# Designing a minibinder for a YbjN domain-containing protein

The target is a YbjN domain-containing protein from Corynebacterium durum.

Target sequence: MSFPKITMDRLESIVKEEDLVYDIDLNDGELGLGFPDMAVWFNISEDVLRTYAYWRGELTVAEDIRKAYFVANDLNSKLLSPKILVNSNEDNNRAKIMFEHSVLNHPGMTDEQLLAQVRMEIGSFVYASEQMKEIFPHVVDWEEEQED

Starting binder and first baseline: MDKEDIIQLVINNHNFFSRGKLQAIVEIFRKVDPEKRQEIYDYLLDYGKDYDPELQRFVKRIIHELEK

Predicted starting complex, target first:
């Protein structure tokens, strides 16, 4: 018995049904969801659905970058999802926090399983982003655009 | 706006899903000489290449909008 593969069309159907703001990036075909402090991207390769987001805050103080590695390890030890990573530039004086979750697309999933998977991932990414805002409030220098 | 002002504007305001900010920035780039645009693209793509793919995405979307 096999389950239908996860496809971009099935993901798009889910995000439409969930009434989420999304777009498909023409350069790589990834589906992206817009949130105030991150864009969450879905990438489907042959055997993996990879979901990732970069938290909007940029860390430019050595103490914050060091704290981010500690926080990532701490949350990774406590949470089912997401995996939390700290990505830094070559000189290690600028860094961004990344969220990631990957699931096998081999075999695929039923529609009910895929919906549950997508909901879990989004909820976990939103939770992680809220934790970053709580831990690094001084880095948060953006606000939702007010109505122009 | 000079080159450095445009670079800082993009760095501080990149959000792939902020249509209003995207269009405002695209209109600024439309007024910039194509050679200077390329210099700005090259700087921004290098700035984020190791750790901030959202910036690179936003720059590519600016390029795409200008070529429509």
């Amino acid at each position: 018995m096999s389950f239908p593969k996860i496809t971009m069309d099935r993901l798009e159907s889910i995000v439409k049904e969930e009434d989420l703001v999304y777009d498909i990036d023409l350069n790589d075909g990834e589906l992206g969801l817009g949130f105030p402090d991150m864009a969450v991207w879905f990438n489907i390769s042959e055997d993996v659905l990879r979901t990732y987001a970069y938290w909007r805050g940029e860390l430019t103080v050595a103490e914050d970058i060091r704290k981010a590695y500690f926080v990532a390890n701490d949350l990774n030890s406590k949470l089912l999802s997401p995996k939390i990573l700290v990505n830094s530039n070559e000189d290690n004086n600028r860094a961004k926090i990344m969220f990631e979750h990957s699931v096998l697309n081999h075999p695929g999933m039923t529609d009910e399983q895929l919906l549950a998977q997508v909901r879990m991932e989004i909820g976990s990414f939103v939770y992680a982003s809220e934790q970053m805002k709580e831990i690094f409030p001084h880095v948060v220098d953006w606000e939702e655009e007010q109505e122009d | 706006m000079d080159k450095e002002d445009i670079i800082q504007l993009v760095i501080n305001n990149h959000n792939f899903f902020s249509r209003g900010k995207l269009q405002a920035i695209v209109e600024i780039f439309r007024k910039v000489d194509p050679e200077k645009r390329q210099e700005i693209y090259d700087y921004l793509l290098d700035y984020g290449k190791d750790y901030d793919p959202e910036l690179q995405r936003f720059v590519k979307r600016i390029i795409h909008e200008l070529e429509k």

All structures and outcomes here come from computed models of the complex, not from measurements.

## Phe16Leu/Tyr47Gln

Binder Phe16 rests against target Asp23, Asp25 and Trp41, while binder Tyr47 hydrogen-bonds to target Glu58 and touches Arg94. What do leucine and glutamine do here?

Prediction: The variant scores below the baseline. Leu16 has no lasting contact and Gln47 only grazes target Arg94, suggesting that the smaller side chains lack the rings' reach.

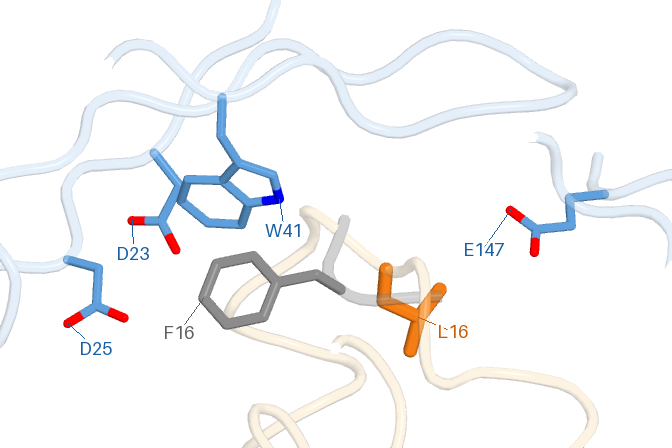
Phe16Leu near target Asp23, Asp25 and Trp41, with the old side chain gray, the new one orange and target residues blue. In every panel, a dashed line is a polar contact in that particular model; some don't hold up in repeat predictions, and the text doesn't count them.

## Lys21Ile/Asp50Pro

Binder Lys21 forms a salt bridge with target Glu145, and binder Asp50 lies near the like-charged target Glu90. What follows from removing both binder charges?

Prediction: The modelled interaction gets weaker. The binder cannot be placed reliably; losing the bridge or stiffening the loop may outweigh any relief from repulsion.

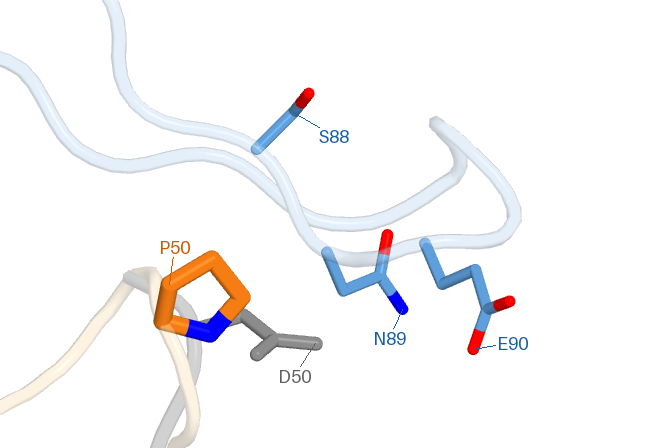
Asp50Pro beside target Ser88, Asn89 and Glu90.

## Tyr51Arg/Pro53Arg

Binder Tyr51 hydrogen-bonds to target Glu58 and Arg94, nestling against Asn87–Asn89 and Arg94–Lys96. Binder Pro53 meets target Tyr54. How do two arginines fare?

Prediction: The calculation strongly disfavors them, and the binding geometry is uncertain. Flexible, positive side chains may replace rings poorly near target Arg94 and Lys96.

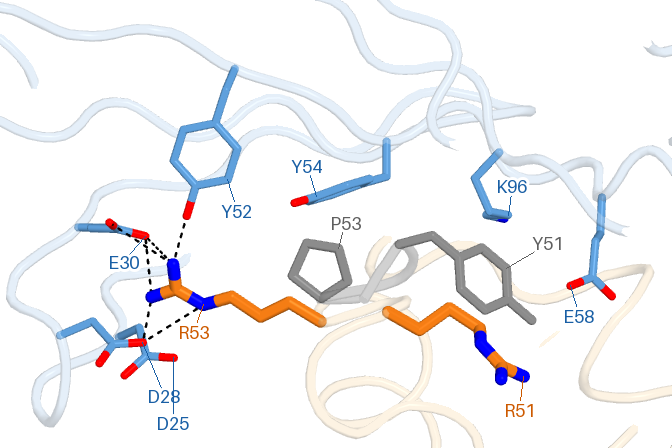
Tyr51Arg/Pro53Arg with target Tyr54, Glu58 and Lys96.

## Tyr51Trp/Glu54Ala

Binder Tyr51 lies against target Arg94 and its neighbors, while binder Glu54 hydrogen-bonds to target Trp41 and touches target Tyr54. What if the first grows and the second shrinks?

Prediction: Predicted affinity is lower, with no dependable pose. Alanine cannot make glutamate's hydrogen bond, though either mutation could be responsible.

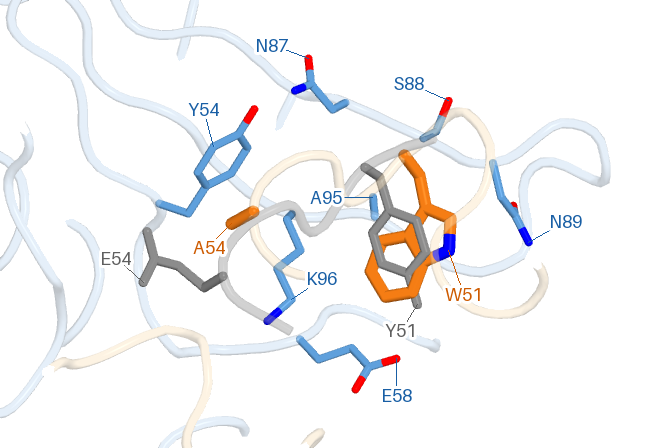
Tyr51Trp/Glu54Ala with target Tyr54, Glu58 and Lys96.

## Glu54Val/Arg57Trp

Binder Arg57, in helix 4, forms salt bridges with target Asp25, Asp28 and Glu30 and hydrogen-bonds to target Tyr52. Like binder Glu54, it also contacts target Trp41. How do hydrophobic replacements compare?

Prediction: This variant scores far below the baseline. Its contacts are unresolved, but losing the charge that complements the acidic patch is a plausible cause.

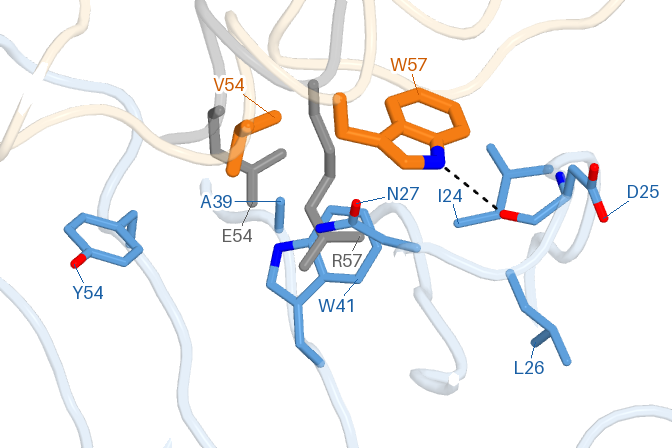
Glu54Val/Arg57Trp near target Asp25, Trp41 and Tyr54.

## Tyr47Glu/Arg57Ile

Binder Tyr47 hydrogen-bonds to target Glu58, and binder Arg57 pairs with the target's acidic patch. What happens with glutamate and isoleucine?

Prediction: A weaker binder is expected. The pose is uncertain, but Glu47 might repel target Glu58, and isoleucine cannot form salt bridges.

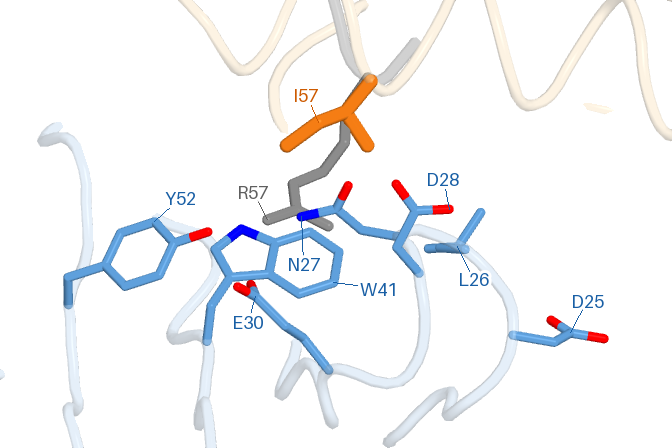
Arg57Ile near target Asp25, Asp28 and Glu30.

## Arg57Tyr/Arg61His

A helical turn beyond binder Arg57 and its acidic partners, binder Arg61 forms a salt bridge with target Asp23. What is the effect of polar rings at both positions?

Prediction: The pair is disfavored by the calculation, which finds no trustworthy arrangement. Largely neutral rings probably cannot reproduce the arginines' charge pairing.

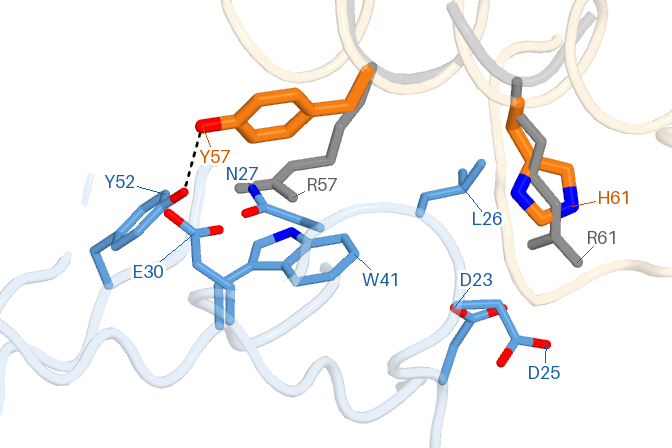
Arg57Tyr/Arg61His with target Asp23, Asp25 and Glu30.

## Phe17Trp/Glu54Tyr

From a binder loop, Phe17 lies across the target's strands at Tyr22, Asp23, Gly32–Gly34, Ala39 and Trp41. Binder Glu54 hydrogen-bonds to that tryptophan. What does enlarging both do?

Prediction: Computed affinity falls, and the binder's placement is unclear. Trp17 may overfill its site, or Tyr54 on the binder may lose the hydrogen bond.

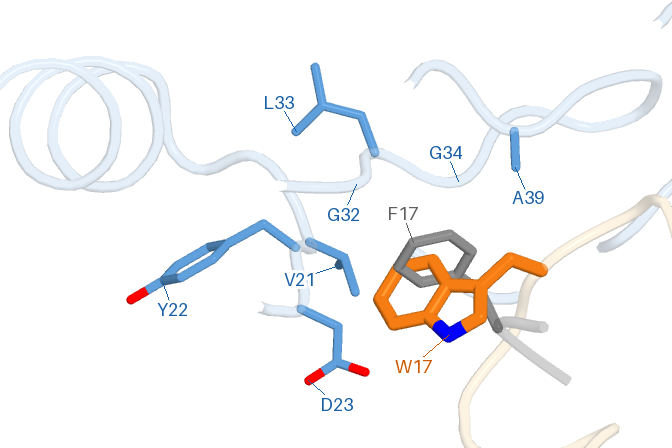
Phe17Trp with target Tyr22, Gly32, Gly34 and Ala39.

## Phe17Gly/Arg57Phe

Binder Phe17 covers target Gly32–Gly34, and binder Arg57 reaches the acidic patch. What if one position loses a phenyl ring and the other gains one?

Prediction: The modelled interaction gets much weaker. No reliable complex emerges, plausibly because nonpolar packing and salt bridges disappear together.

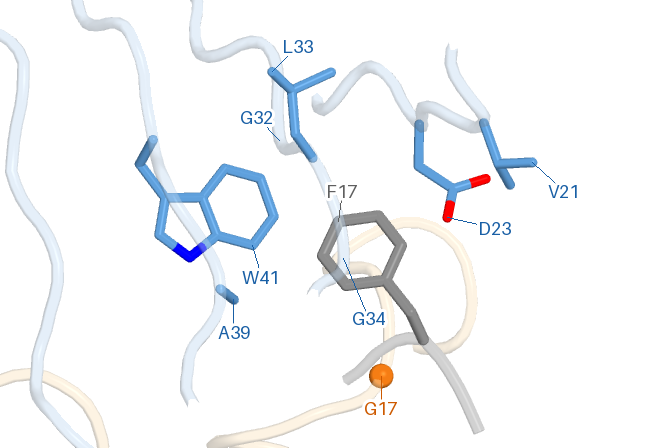
Phe17Gly with target Gly32, Gly34, Ala39 and Trp41.

## Phe16Trp/Lys21His

Binder Phe16 contacts target Asp23, Asp25 and Trp41, and binder Lys21 pairs with target Glu145. How do tryptophan and histidine perform?

Prediction: They score below the baseline, leaving the pose in doubt. Crowding at position 16 or a lost salt bridge could explain it.

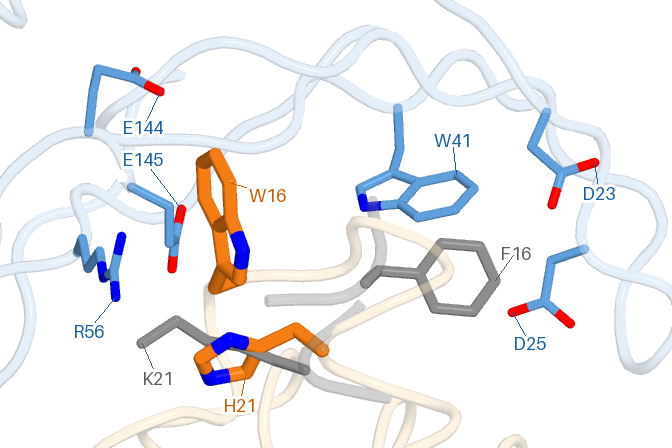
Phe16Trp/Lys21His overlaid on the baseline's pose, with target Asp23, Trp41 and Glu145.

## Ser18Tyr/Pro53Ala

Binder Ser18 has no persistent target contact, while binder Pro53 leans on target Tyr54. What comes of tyrosine and alanine?

Prediction: Predicted affinity is about unchanged, so the baseline stays. Tyr18 finds no steady partner and Ala53 still meets target Tyr54, suggesting that a small side chain suffices there.

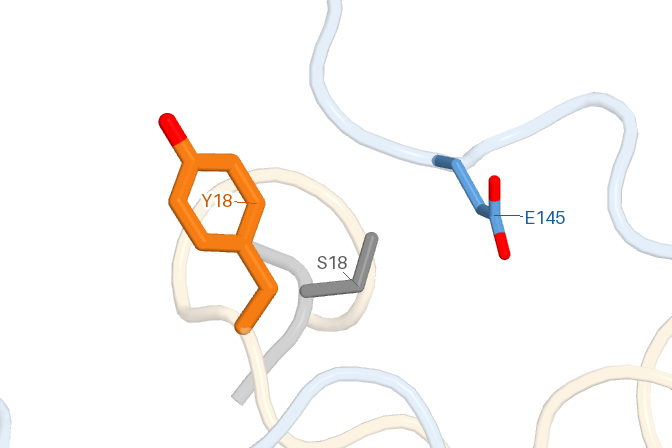
Ser18Tyr with target Glu145.

## Lys21Leu/Asp52Ala

Binder Lys21 bridges to target Glu145, and binder Asp52 sits against target Lys96. What if both become nonpolar?

Prediction: The variant is expected to bind more weakly. Its contacts cannot be assigned; the missing salt bridge is again a suspect, although no variant isolates it.

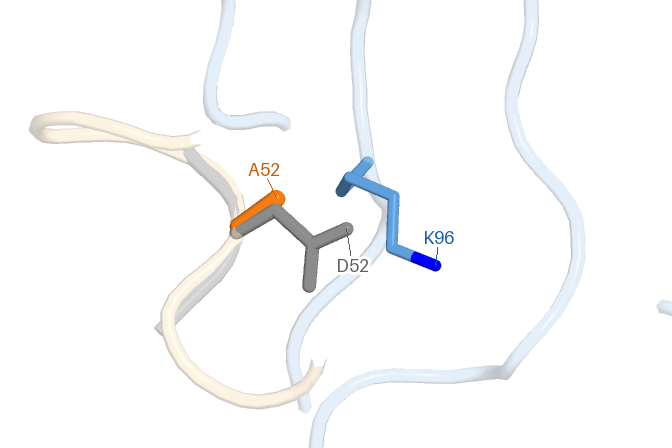
Asp52Ala beside target Lys96.

## Asp50Leu/Glu54Ala

Binder Asp50 is near target Glu90, and binder Glu54 contacts target Trp41 and Tyr54. How does removing these binder acids affect the design?

Prediction: Computed affinity is far lower, with no settled pose. Losing the hydrogen bond to target Trp41 may contribute, as may a disturbed loop at position 50.

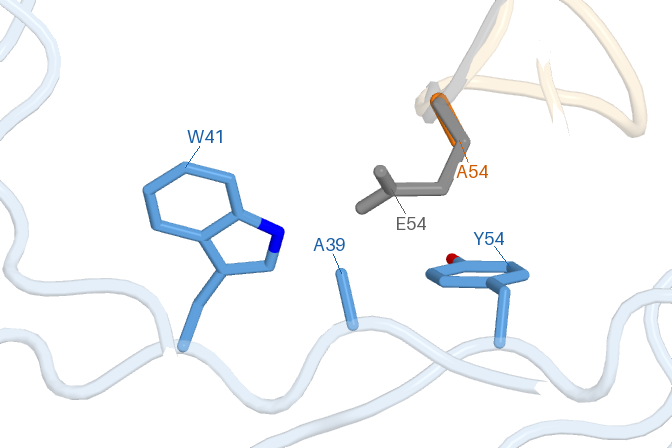
Glu54Ala overlaid on the baseline's pose, with target Ala39, Trp41 and Tyr54.

## Tyr51Trp/Asp52Asn

Binder Tyr51 hydrogen-bonds to target Glu58 and Arg94, and binder Asp52 touches target Lys96. What do a larger ring and a neutral amide bring?

Prediction: The variant scores above the baseline and replaces it. Trp51 contacts target Glu58, Ser88, Asn89 and Arg94–Lys96, and Asn52 stays against Lys96. Tyr51's hydrogen bonds vanish, as does binder Tyr47's to target Glu58, so the broader ring may compensate through packing. Since Tyr51Trp/Glu54Ala is disfavored, keeping Glu54 or adding Asn52 appears to matter too.

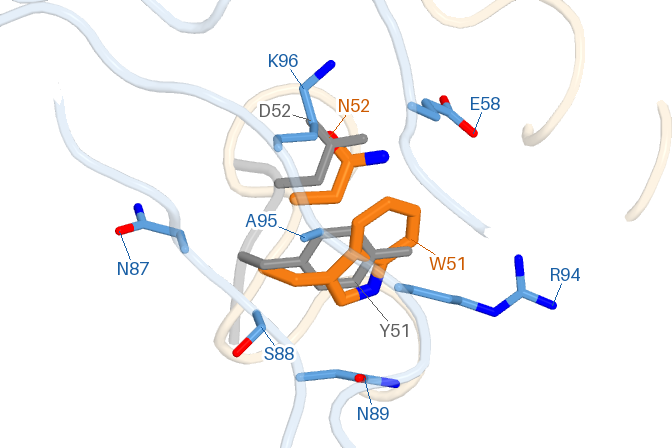
Tyr51Trp/Asp52Asn with target Glu58, Asn89, Arg94 and Lys96.

## Asn15Tyr/Phe17Tyr

In the new baseline, binder Asn15 brushes target Arg56 and Gln146. Binder Phe17 covers its strand site and makes a backbone hydrogen bond with target Gln146. How do two tyrosines fare?

Prediction: They are heavily disfavored by the calculation. Tyr15 hydrogen-bonds to the backbone of target Phe35 and contacts Met38 and Arg56, but Tyr17 merely skims target Asp23. Binder Phe16 shifts its contacts, and binder Tyr47 loses a hydrogen bond to target Arg94. The Phe17 site may have no room for a hydroxyl, or Tyr15 may pull the loop away.

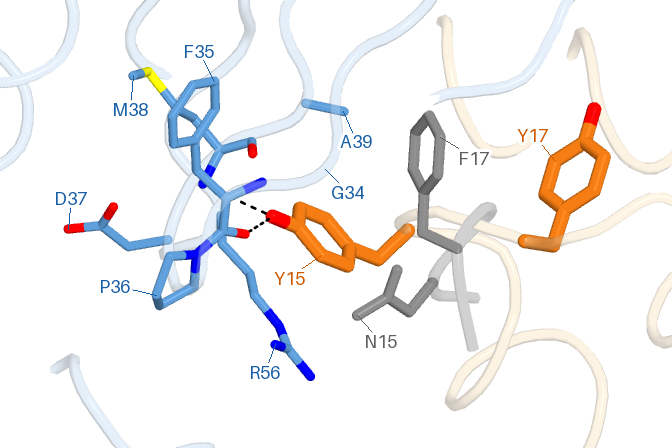
Asn15Tyr/Phe17Tyr near target Gly34, Phe35, Met38 and Arg56.

## Ser18His/His64Tyr

Binder Ser18 lacks a regular partner, while binder His64, in helix 4, rests on target Leu26. What changes with histidine and tyrosine?

Prediction: The modelled interaction gets stronger, making this the baseline. His18 makes no lasting contact and Tyr64 still meets Leu26, so the contacts alone do not explain the gain. Tyrosine may cover the leucine better.

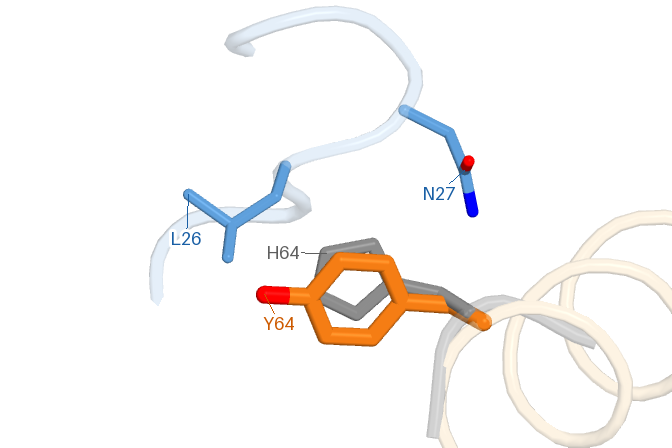
His64Tyr beside target Leu26 and Asn27.

## Asn15Gln/Asp50Gly

Binder Asn15 lightly contacts target Arg56, and binder Asp50 skirts target Asn87–Asn89. What results from mutating these loop residues?

Prediction: A much weaker binder is expected, and its pose is unreliable. Such faint contacts hardly account for the drop; glycine may loosen the loop carrying binder Trp51.

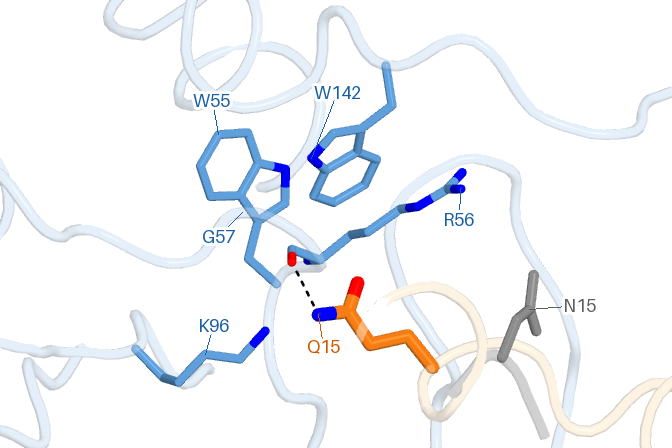
Asn15Gln near target Trp55, Arg56 and Gly57.

## The final design

The best design carries Ser18His/Tyr51Trp/Asp52Asn/His64Tyr. It scores far above the start, with a confidently predicted interface.

Final sequence: MDKEDIIQLVINNHNFFHRGKLQAIVEIFRKVDPEKRQEIYDYLLDYGKDWNPELQRFVKRIIYELEK

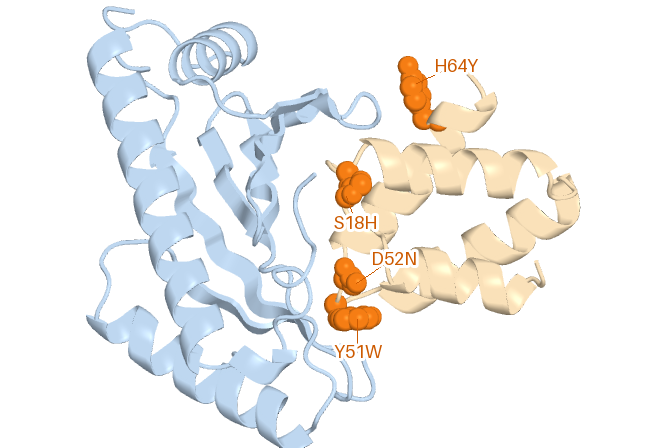
The final complex, with the target pale blue, the binder pale orange and the mutated side chains as orange spheres.

## What this target wants from a binder

The predictions favor phenylalanines at binder positions 16 and 17, on the strands around target Trp41. They also favor complementary charges: binder Arg57 for target Asp25, Asp28 and Glu30, binder Arg61 for target Asp23, and binder Lys21 for target Glu145. Binder Glu54 supplies a hydrogen bond to target Trp41, and proline or alanine at binder position 53 fits against target Tyr54.

Near target Arg94 and Lys96, the models prefer binder Tyr47 with the Trp51/Asn52 pair. Binder Tyr64, introduced alongside His18, is favored against target Leu26.

The calculations argue against neutralizing the salt bridges, replacing either phenylalanine or Glu54, placing arginines at binder positions 51 and 53, or changing binder Asp50 to proline, leucine or glycine. Because every variant pairs two mutations, these single-position preferences remain inferences.